Student: A tryptophan sits amid the mostly helical site on this target, a putative metal ion efflux outer membrane family protein from Desulfotignum, or possibly one domain of it.

The target sequence is MKNNQPVNPWYGVDSPWLQQTRQTLASLEHTLTARENATDRMVYNAWFKTDKNRRELDLYKNRILPLTKSALDVSTREYETGSIPFSQAIGSYTDWLKAKLAIAQKTKDLGISFAALETVVGTSL

The starting binder, an 83-residue minibinder, is DKNEKKIERLEKKLKRVEKLKKKLRRSIKRYKKRLKKAKKKKEDKKKIKDLKVVIILRKFQLRGLNAYEEFLKDLIEDIEDEM

Backbone model:
């Protein structure tokens, strides 16, 4: 149906936020190093881990999964028409499953990092 | 049954996060008032910079909790779609 990658829901909501967050993190790292404040550092580290995990999940959900799904759809049709062997279709299916499993794992990692961030925020107040 | 318990736990987390956001917004308000006073009194530049840093950190935390709320809502929606 569509030749292009699916519209990334994270880009529409998170792109300006992600870009601003990364710029803020870089600037804050230099300031926090100069200040040597343990509490400020804990806040920075918790957010850095959350930002990293969120970006990894976005990559898998919005780039890798759609790519593997497209490859699977093409391979399924080619197998059904006799154009490729079953083993190649199974390979595409396996790649798609691996992407789904990685998304599940990275969703768990993001949840853990959000919980840590909540704790650090609660402690700092 | 299992899904309903998961939703209840996630909704509990949402309520806890919303309370924490309220505390965070109050903290930002207090530090903004301190910053205004410090500028009016023409206090030391280091003190003014320190207040600005705290405000940035608090706003950063608030953005993180907003993202946490969206994450929790997405999890609840995923469970509800399975039911």
């Amino acid at each position: 149906m569509k030749n292009n990658q699916p519209v990334n829901p994270w880009y529409g909501v998170d792109s300006p936020w992600l870009q601003q967050t990364r710029q803020t993190l870089a600037s804050l790292e230099h300031t926090l190093t100069a200040r040597e404040n343990a509490t400020d550092r804990m806040v920075y580290n918790a957010w850095f881990k959350t930002d990293k995990n969120r970006r990894e999940l976005d990559l898998y959900k919005n780039r890798i999964l759609p790519l593997t799904k497209s490859a699977l759809d093409v391979s399924t049709r080619e197998y059904e028409t006799g154009s490729i062997p079953f083993s190649q279709a199974i390979g595409s299916y396996t790649d798609w499953l691996k992407a789904k499993l990685a998304i599940a794992q990275k969703t768990k990692d993001l949840g853990i990092s959000f919980a840590a961030l909540e704790t650090v925020v609660g402690t700092s107040l | 049954d299992k899904n309903e318990k998961k939703i209840e736990r996630l909704e509990k987390k949402l309520k806890r996060v919303e309370k924490l956001k309220k505390k965070l917004r109050r903290s930002i308000k207090r530090y903004k008032k301190r910053l205004k006073k410090a500028k009016k009194k023409k206090e030391d530049k280091k003190k003014i910079k320190d207040l600005k840093v705290v405000i940035i950190l608090r706003k950063f935390q608030l953005r993180g909790l907003n993202a946490y709320e969206e994450f929790l809502k997405d999890l609840i929606e995923d469970i509800e779609d399975e039911m």

How do they meet?

Tutor: That tryptophan, W47, lies against the binder's F60. The binder's second helix runs across the site, reaching the target's F114, while its first helix meets the target's E118, V121 and L125. All structures and outcomes here come from a prediction model, and real binding may differ. Every mutation is in the binder, and each variant is compared with the baseline, the best design so far.

Student: What happens with I56E, L57E and F71H?

Tutor: I56 grazes the target's T24 and L28, L57 rests on L28 and D40, and F71 covers T107, L110, G111 and F114. The variant underperforms badly in silico. E56 finds no lasting partner, E57 puts a negative charge beside the target's D40, and H71 keeps only L110 and F114. Repulsion and lost hydrophobic packing probably both contribute.

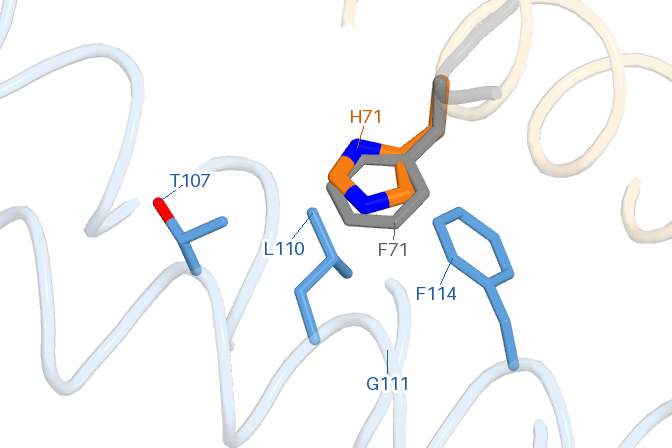
F71H near the target's T107, L110, G111 and F114, with the old side chain gray, the new one orange and target residues blue. Here and below, any dashes link polar atoms that lie close in one sampled model; some don't hold up in repeat predictions, and the text doesn't count them.

Student: And L65M with Y68R?

Tutor: L65 skims the target's E118 and V121, and Y68 lies on F114 and E118. The pair is predicted to be harmless, with no real gain, so the baseline stays. M65 settles against the target's L117, E118 and V121. R68 keeps the tyrosine's partners and adds a salt bridge to E118, so a long charged side chain seems able to replace the ring.

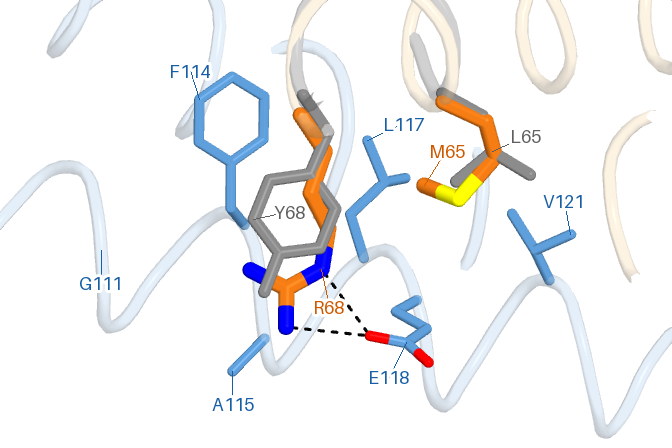
Y68R and L65M by the target's F114, L117, E118 and V121.

Student: What about V17H, I56L and Y68L?

Tutor: V17 just reaches the target's E118, I56 brushes T24 and L28, and Y68 lies on F114 and E118. The modelled interface deteriorates sharply. No reliable pose emerges, so contacts cannot identify the cause.

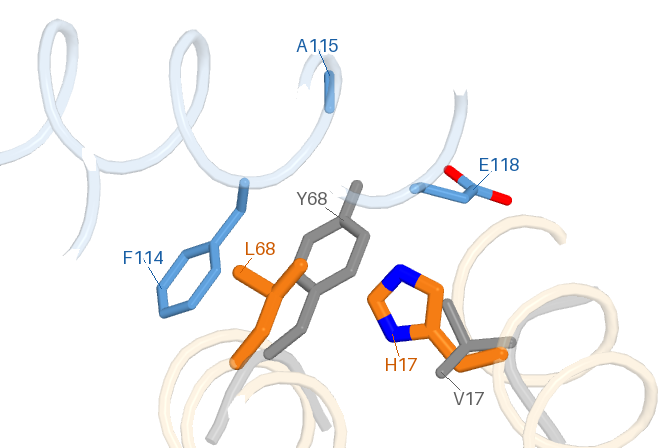
Y68L and V17H, laid onto the baseline's pose, near the target's F114 and E118.

Student: Suppose we take K23R, K46E and E77Q.

Tutor: K23 lightly touches the target's L125, while K46 and E77 have no stable partners. This variant comes out ahead in the prediction, and all three mutations enter the baseline. R23 now packs against L125, whereas E46 and Q77 remain free. Arginine's longer reach may help, but so might the altered surface charges.

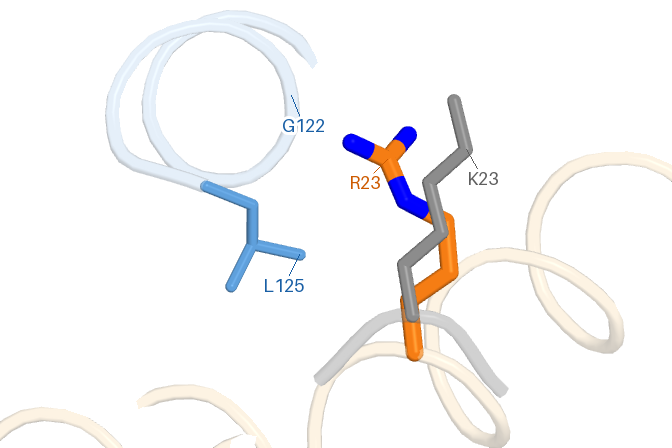
K23R beside the target's G122 and L125.

Student: How do V54K and L57V fare?

Tutor: V54 has no regular contact, and L57 now sits on the target's D40, V43 and Y44. The result is expected to be a weaker binder. K54 forms a salt bridge with D40, but V57 trades Y44 for L28, and the binder's R58 leaves the target's S124 and L125. The new charge pair apparently cannot offset the other changes.

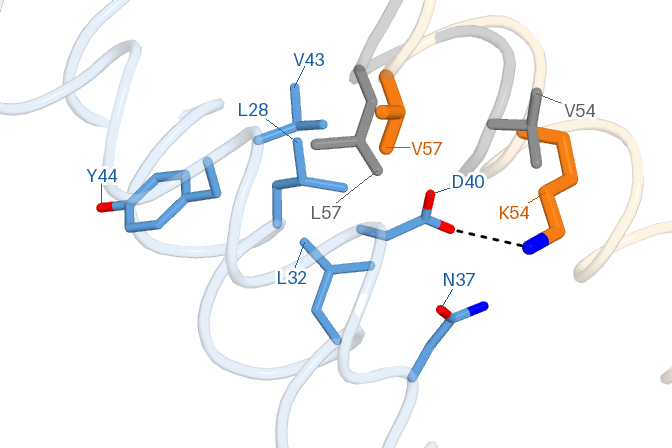
L57V and V54K near the target's L28, D40, V43 and Y44.

Student: What of L24V and L75Q?

Tutor: L24 leans on the target's V121 and L125, and L75 grazes T107. Together they are predicted to be harmful. V24 holds only L125, while Q75 still grazes T107. Valine may be too short to span the hydrophobic pair.

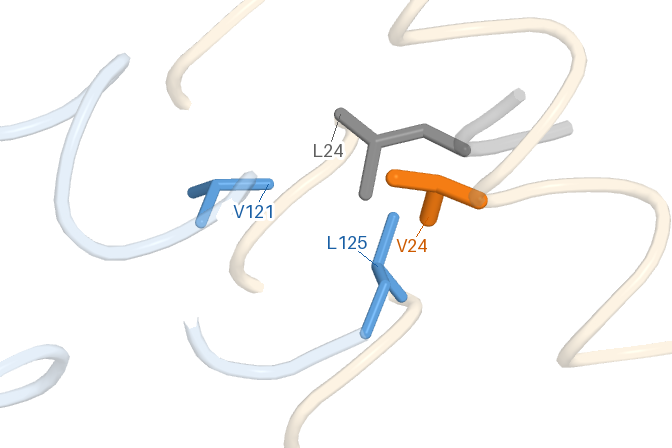
L24V next to the target's V121 and L125.

Student: And K49A with A67V?

Tutor: K49 makes no sustained contact, and A67 nestles against the target's R54 and F114. The variant falls far behind in the prediction, with no trustworthy placement. A branched side chain might crowd alanine's space, though that is a guess.

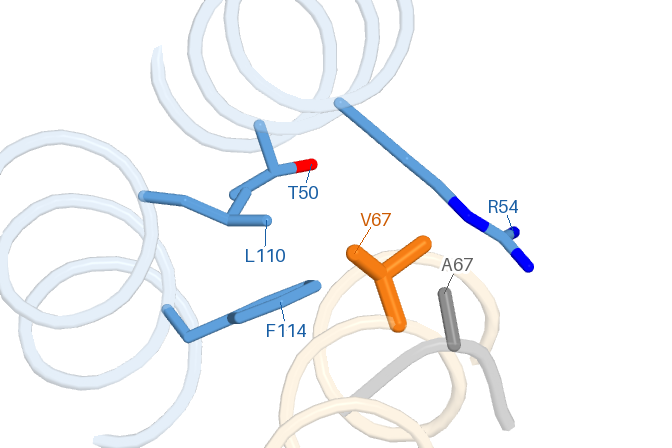
A67V, laid onto the baseline's pose, near the target's R54 and F114.

Student: What do D50P and F60Y do?

Tutor: D50 has no steady partner in this baseline, while F60 lies against the target's W47 and hydrogen-bonds to it through the backbone. The modelled interface deteriorates greatly. Y60 keeps both interactions and adds the target's L28, and P50 meets R35, but the binder's R58 loses its hydrogen bonds to the target's S124. Proline may distort the helix, or tyrosine's hydroxyl may be costly to bury.

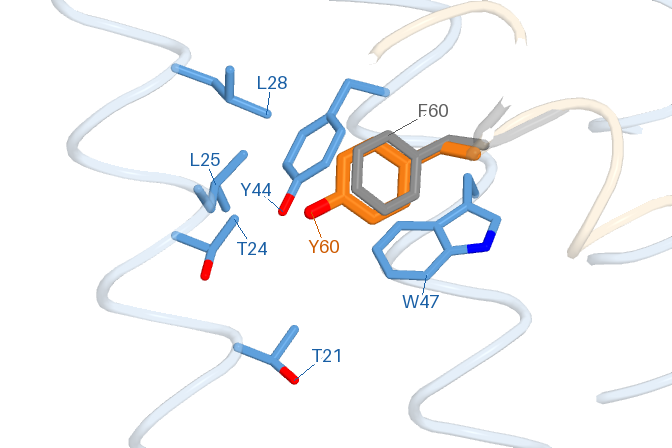
F60Y among the target's L25, L28, Y44 and W47.

Student: What if F60Y comes with E46I and K49F?

Tutor: E46 and K49 have no lasting contacts, and F60 has the target's W47. This variant underperforms heavily in silico and yields no dependable pose. Tyrosine at 60 is a shared suspect, but two exposed charges also become hydrophobic here.

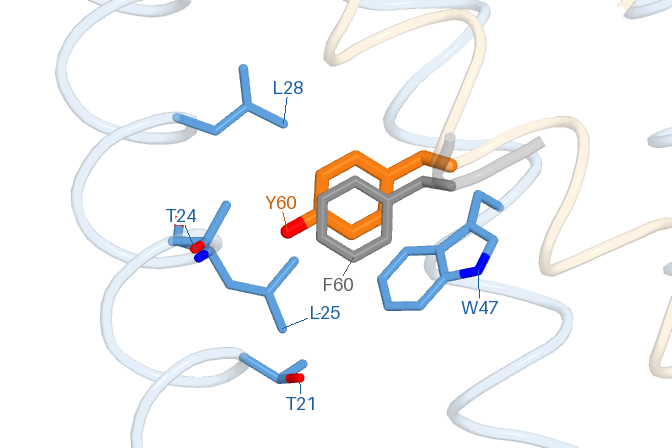
F60Y, laid onto the baseline's pose, by the target's L25, L28 and W47.

Student: How about R23Y, L57F and L65F?

Tutor: R23 rests on the target's L125, L57 on D40, V43 and Y44, and L65 skims L117, E118 and V121. A much weaker binder is expected. Its placement is uncertain, so crowding by the new rings is only a possibility.

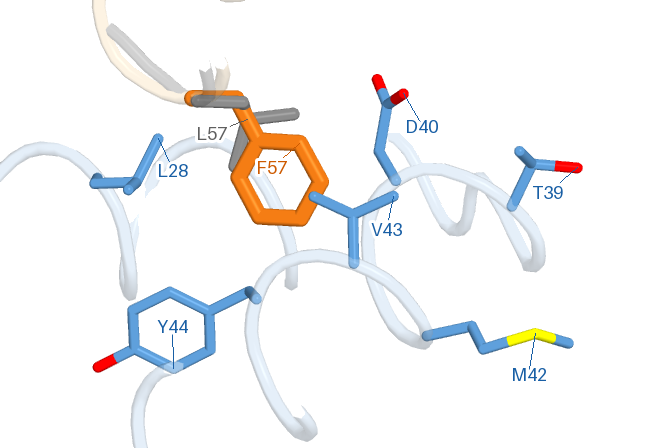
L57F, laid onto the baseline's pose, near the target's L28, D40, V43 and Y44.

Student: And R16Y with R63F?

Tutor: R16 forms a salt bridge with the target's E118, and R63 hardly reaches W47. The pair is predicted to be very harmful. F63 gains the target's P9, W17, L18 and W47, while Y16 touches E118 without a charge. The binder's K13 takes over the salt bridge, but its L20 slips off E118 and V121. The new packing may come at the expense of the established fit.

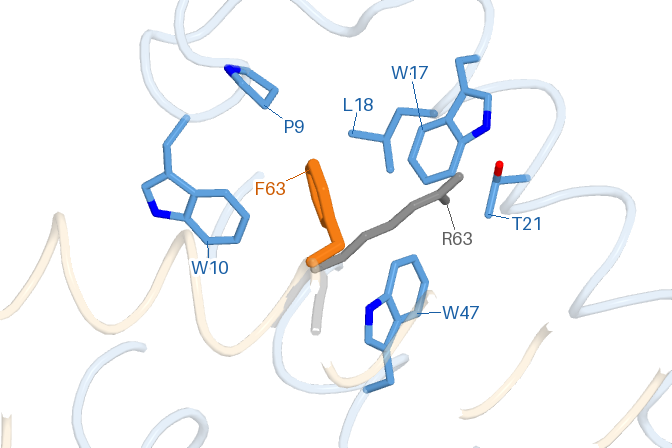
R63F among the target's P9, W17, L18 and W47.

Student: What follows from L57I, R63V and G64S?

Tutor: L57 contacts the target's D40, V43 and Y44. R63 grazes W47, and G64 grazes W47, F114 and L117. The variant comes out behind in the prediction. V63 meets the target's W17, and S64 hydrogen-bonds to W47 and touches L117, but I57 retains only D40. Branching close to the backbone may suit this hydrophobic patch less than leucine's shape does.

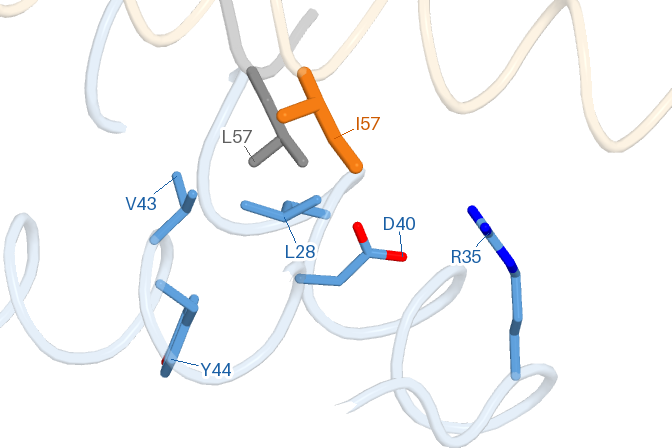
L57I by the target's D40, V43 and Y44.

Student: Take V17K, L57W and Q61Y.

Tutor: V17 brushes the target's E118, and L57 sits on D40, V43 and Y44. Q61 packs against V43 and V121 and hydrogen-bonds to S124. In silico, the variant underperforms by a wide margin. No convincing pose remains; two large rings a helical turn apart may not fit.

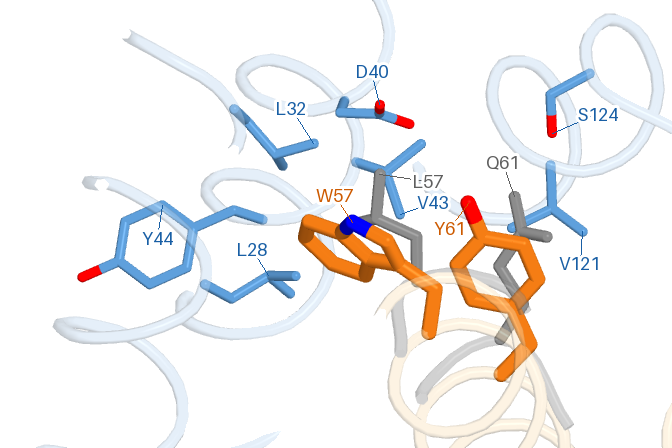
L57W and Q61Y near the target's D40, V43, Y44, V121 and S124.

Student: What about R16Q and D50T?

Tutor: R16 pairs with the target's E118, and D50 has no steady partner. The modelled interface deteriorates severely. Q16 scarcely reaches E118, T50 stays free, and the binder's R58 loses its hydrogen bonds to the target's S124. The binder's K13 again bridges to E118, which suggests that it is a poor stand-in for R16, although both variants replacing R16 carry another mutation.

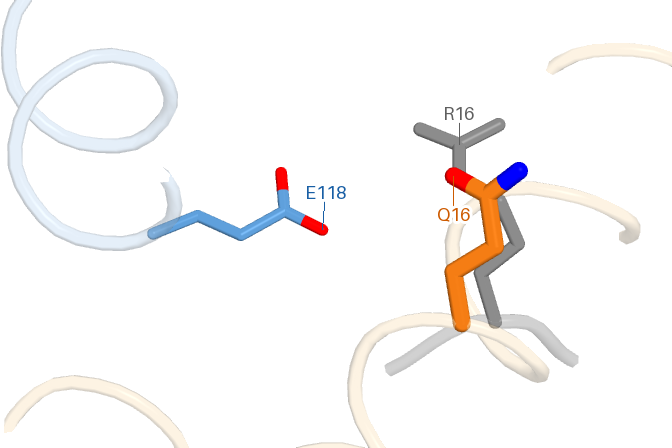
R16Q beside the target's E118.

Student: And R58N with A67M?

Tutor: R58 hydrogen-bonds to the target's S124 and lies on L125, while A67 touches R54 and F114. This variant is expected to be a weaker binder. M67 keeps alanine's partners and adds the target's W47, but N58 loses hold altogether. Asparagine is probably too short, and the extra bulk at 67 may also cost something.

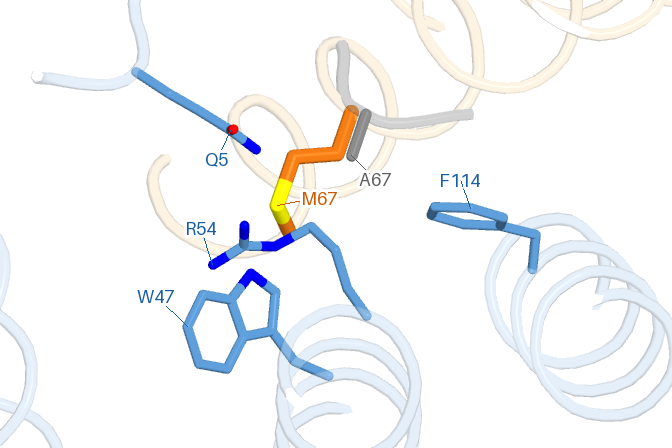
A67M among the target's W47, R54 and F114.

Student: How do K49E and F60L do?

Tutor: K49 has no regular contact, and F60 has its packing and backbone hydrogen bond with the target's W47. The modelled interface improves, and both mutations join the baseline. L60 fits against the target's L25, Y44 and W47, and E49 just reaches T31. The binder's L65 also closes onto the target's V121. Leucine may seat better than a rigid ring, though the charge reversal could contribute.

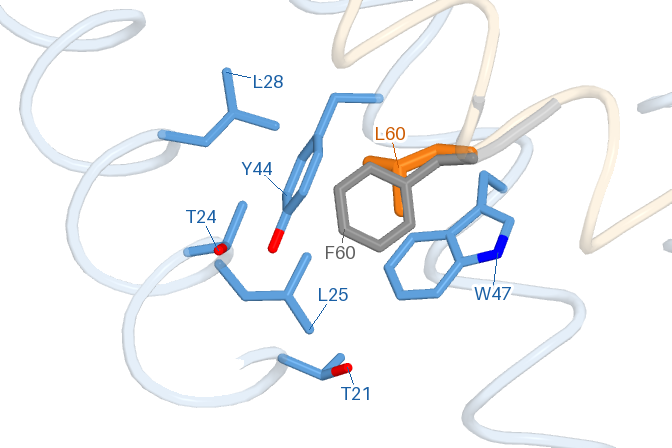
F60L among the target's L25, Y44 and W47.

Student: What about K2E with L57V?

Tutor: K2 has no lasting contact, and L57 now spans the target's L28, D40, V43 and Y44. The prediction puts this variant behind. V57 keeps only D40 and V43, and the binder's L24 and L65 both leave the target's V121. Since E2 also lacks a partner, the shorter side chain at 57 is the likelier cause.

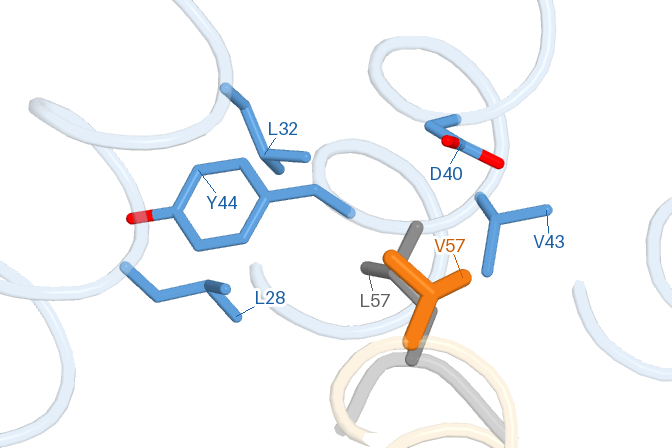
L57V near the target's L28, D40, V43 and Y44.

Student: And L60F, Y68L and F71L?

Tutor: L60 touches the target's L25, Y44 and W47, Y68 lies on F114 and E118, and F71 covers T107, L110, G111 and F114. The combination is predicted to be highly harmful, and no credible pose forms. Earlier baselines hold a pose with F60, so suspicion falls on removing the rings around the target's F114.

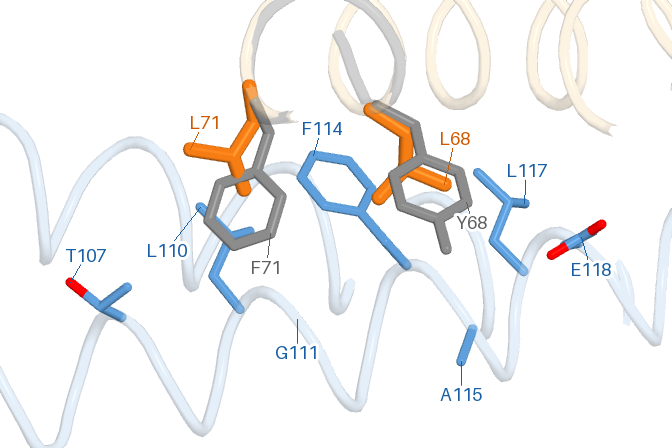
F71L and Y68L, laid onto the baseline's pose, by the target's L110, G111, F114 and E118.

Student: What do R34L and Q61A do?

Tutor: R34 has no stable partner, while Q61 contacts the target's V43 and V121 and hydrogen-bonds to S124. The variant performs about level in silico and is not kept. L34 stays free, and A61 only skims the target's V43, L117 and V121. Glutamine's hydrogen bond therefore seems dispensable.

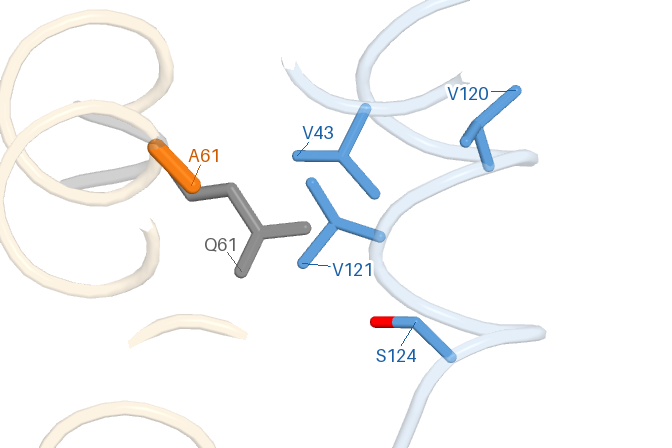
Q61A near the target's V43, V121 and S124.

Student: Which design is best overall?

Tutor: The one carrying K23R, K46E, K49E, F60L and E77Q. It outperforms the start in silico, with a confidently predicted interface.

Its sequence is DKNEKKIERLEKKLKRVEKLKKRLRRSIKRYKKRLKKAKKKKEDKEKIEDLKVVIILRKLQLRGLNAYEEFLKDLIQDIEDEM

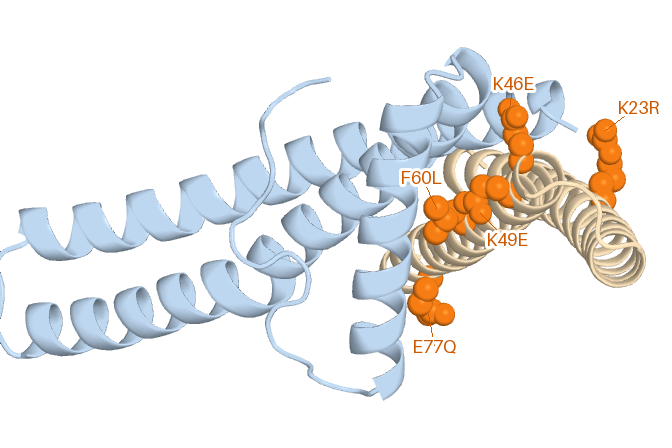
The final complex, with the target pale blue, the binder pale orange and side chains that differ from the start as orange spheres.

Student: So what does this target want from a binder?

Tutor: Mutations always come in groups here, so each preference is an inference. The predictions favor leucines at binder positions 57 and 60, covering the target's L25, L28, V43, Y44 and W47. Every variant that replaces L57 falls behind, whether the substitute is smaller, larger, differently branched or charged. Around the target's F114, they favor phenylalanine at 71, a small alanine at 67, and tyrosine or arginine at 68.

On the binder's first helix, they favor arginine at 16 for the target's E118, with L20, R23 and L24 along the target's V121 and L125. A long side chain at binder position 58 also reaches L125, while hydrogen bonds to the target's S124 look less important.

They weigh against a negative charge beside the target's D40, proline within the second helix, leucine at 68, and new aromatic rings at 57, 60 or 63. Added contacts count for little in these models when the existing hydrophobic fit loosens.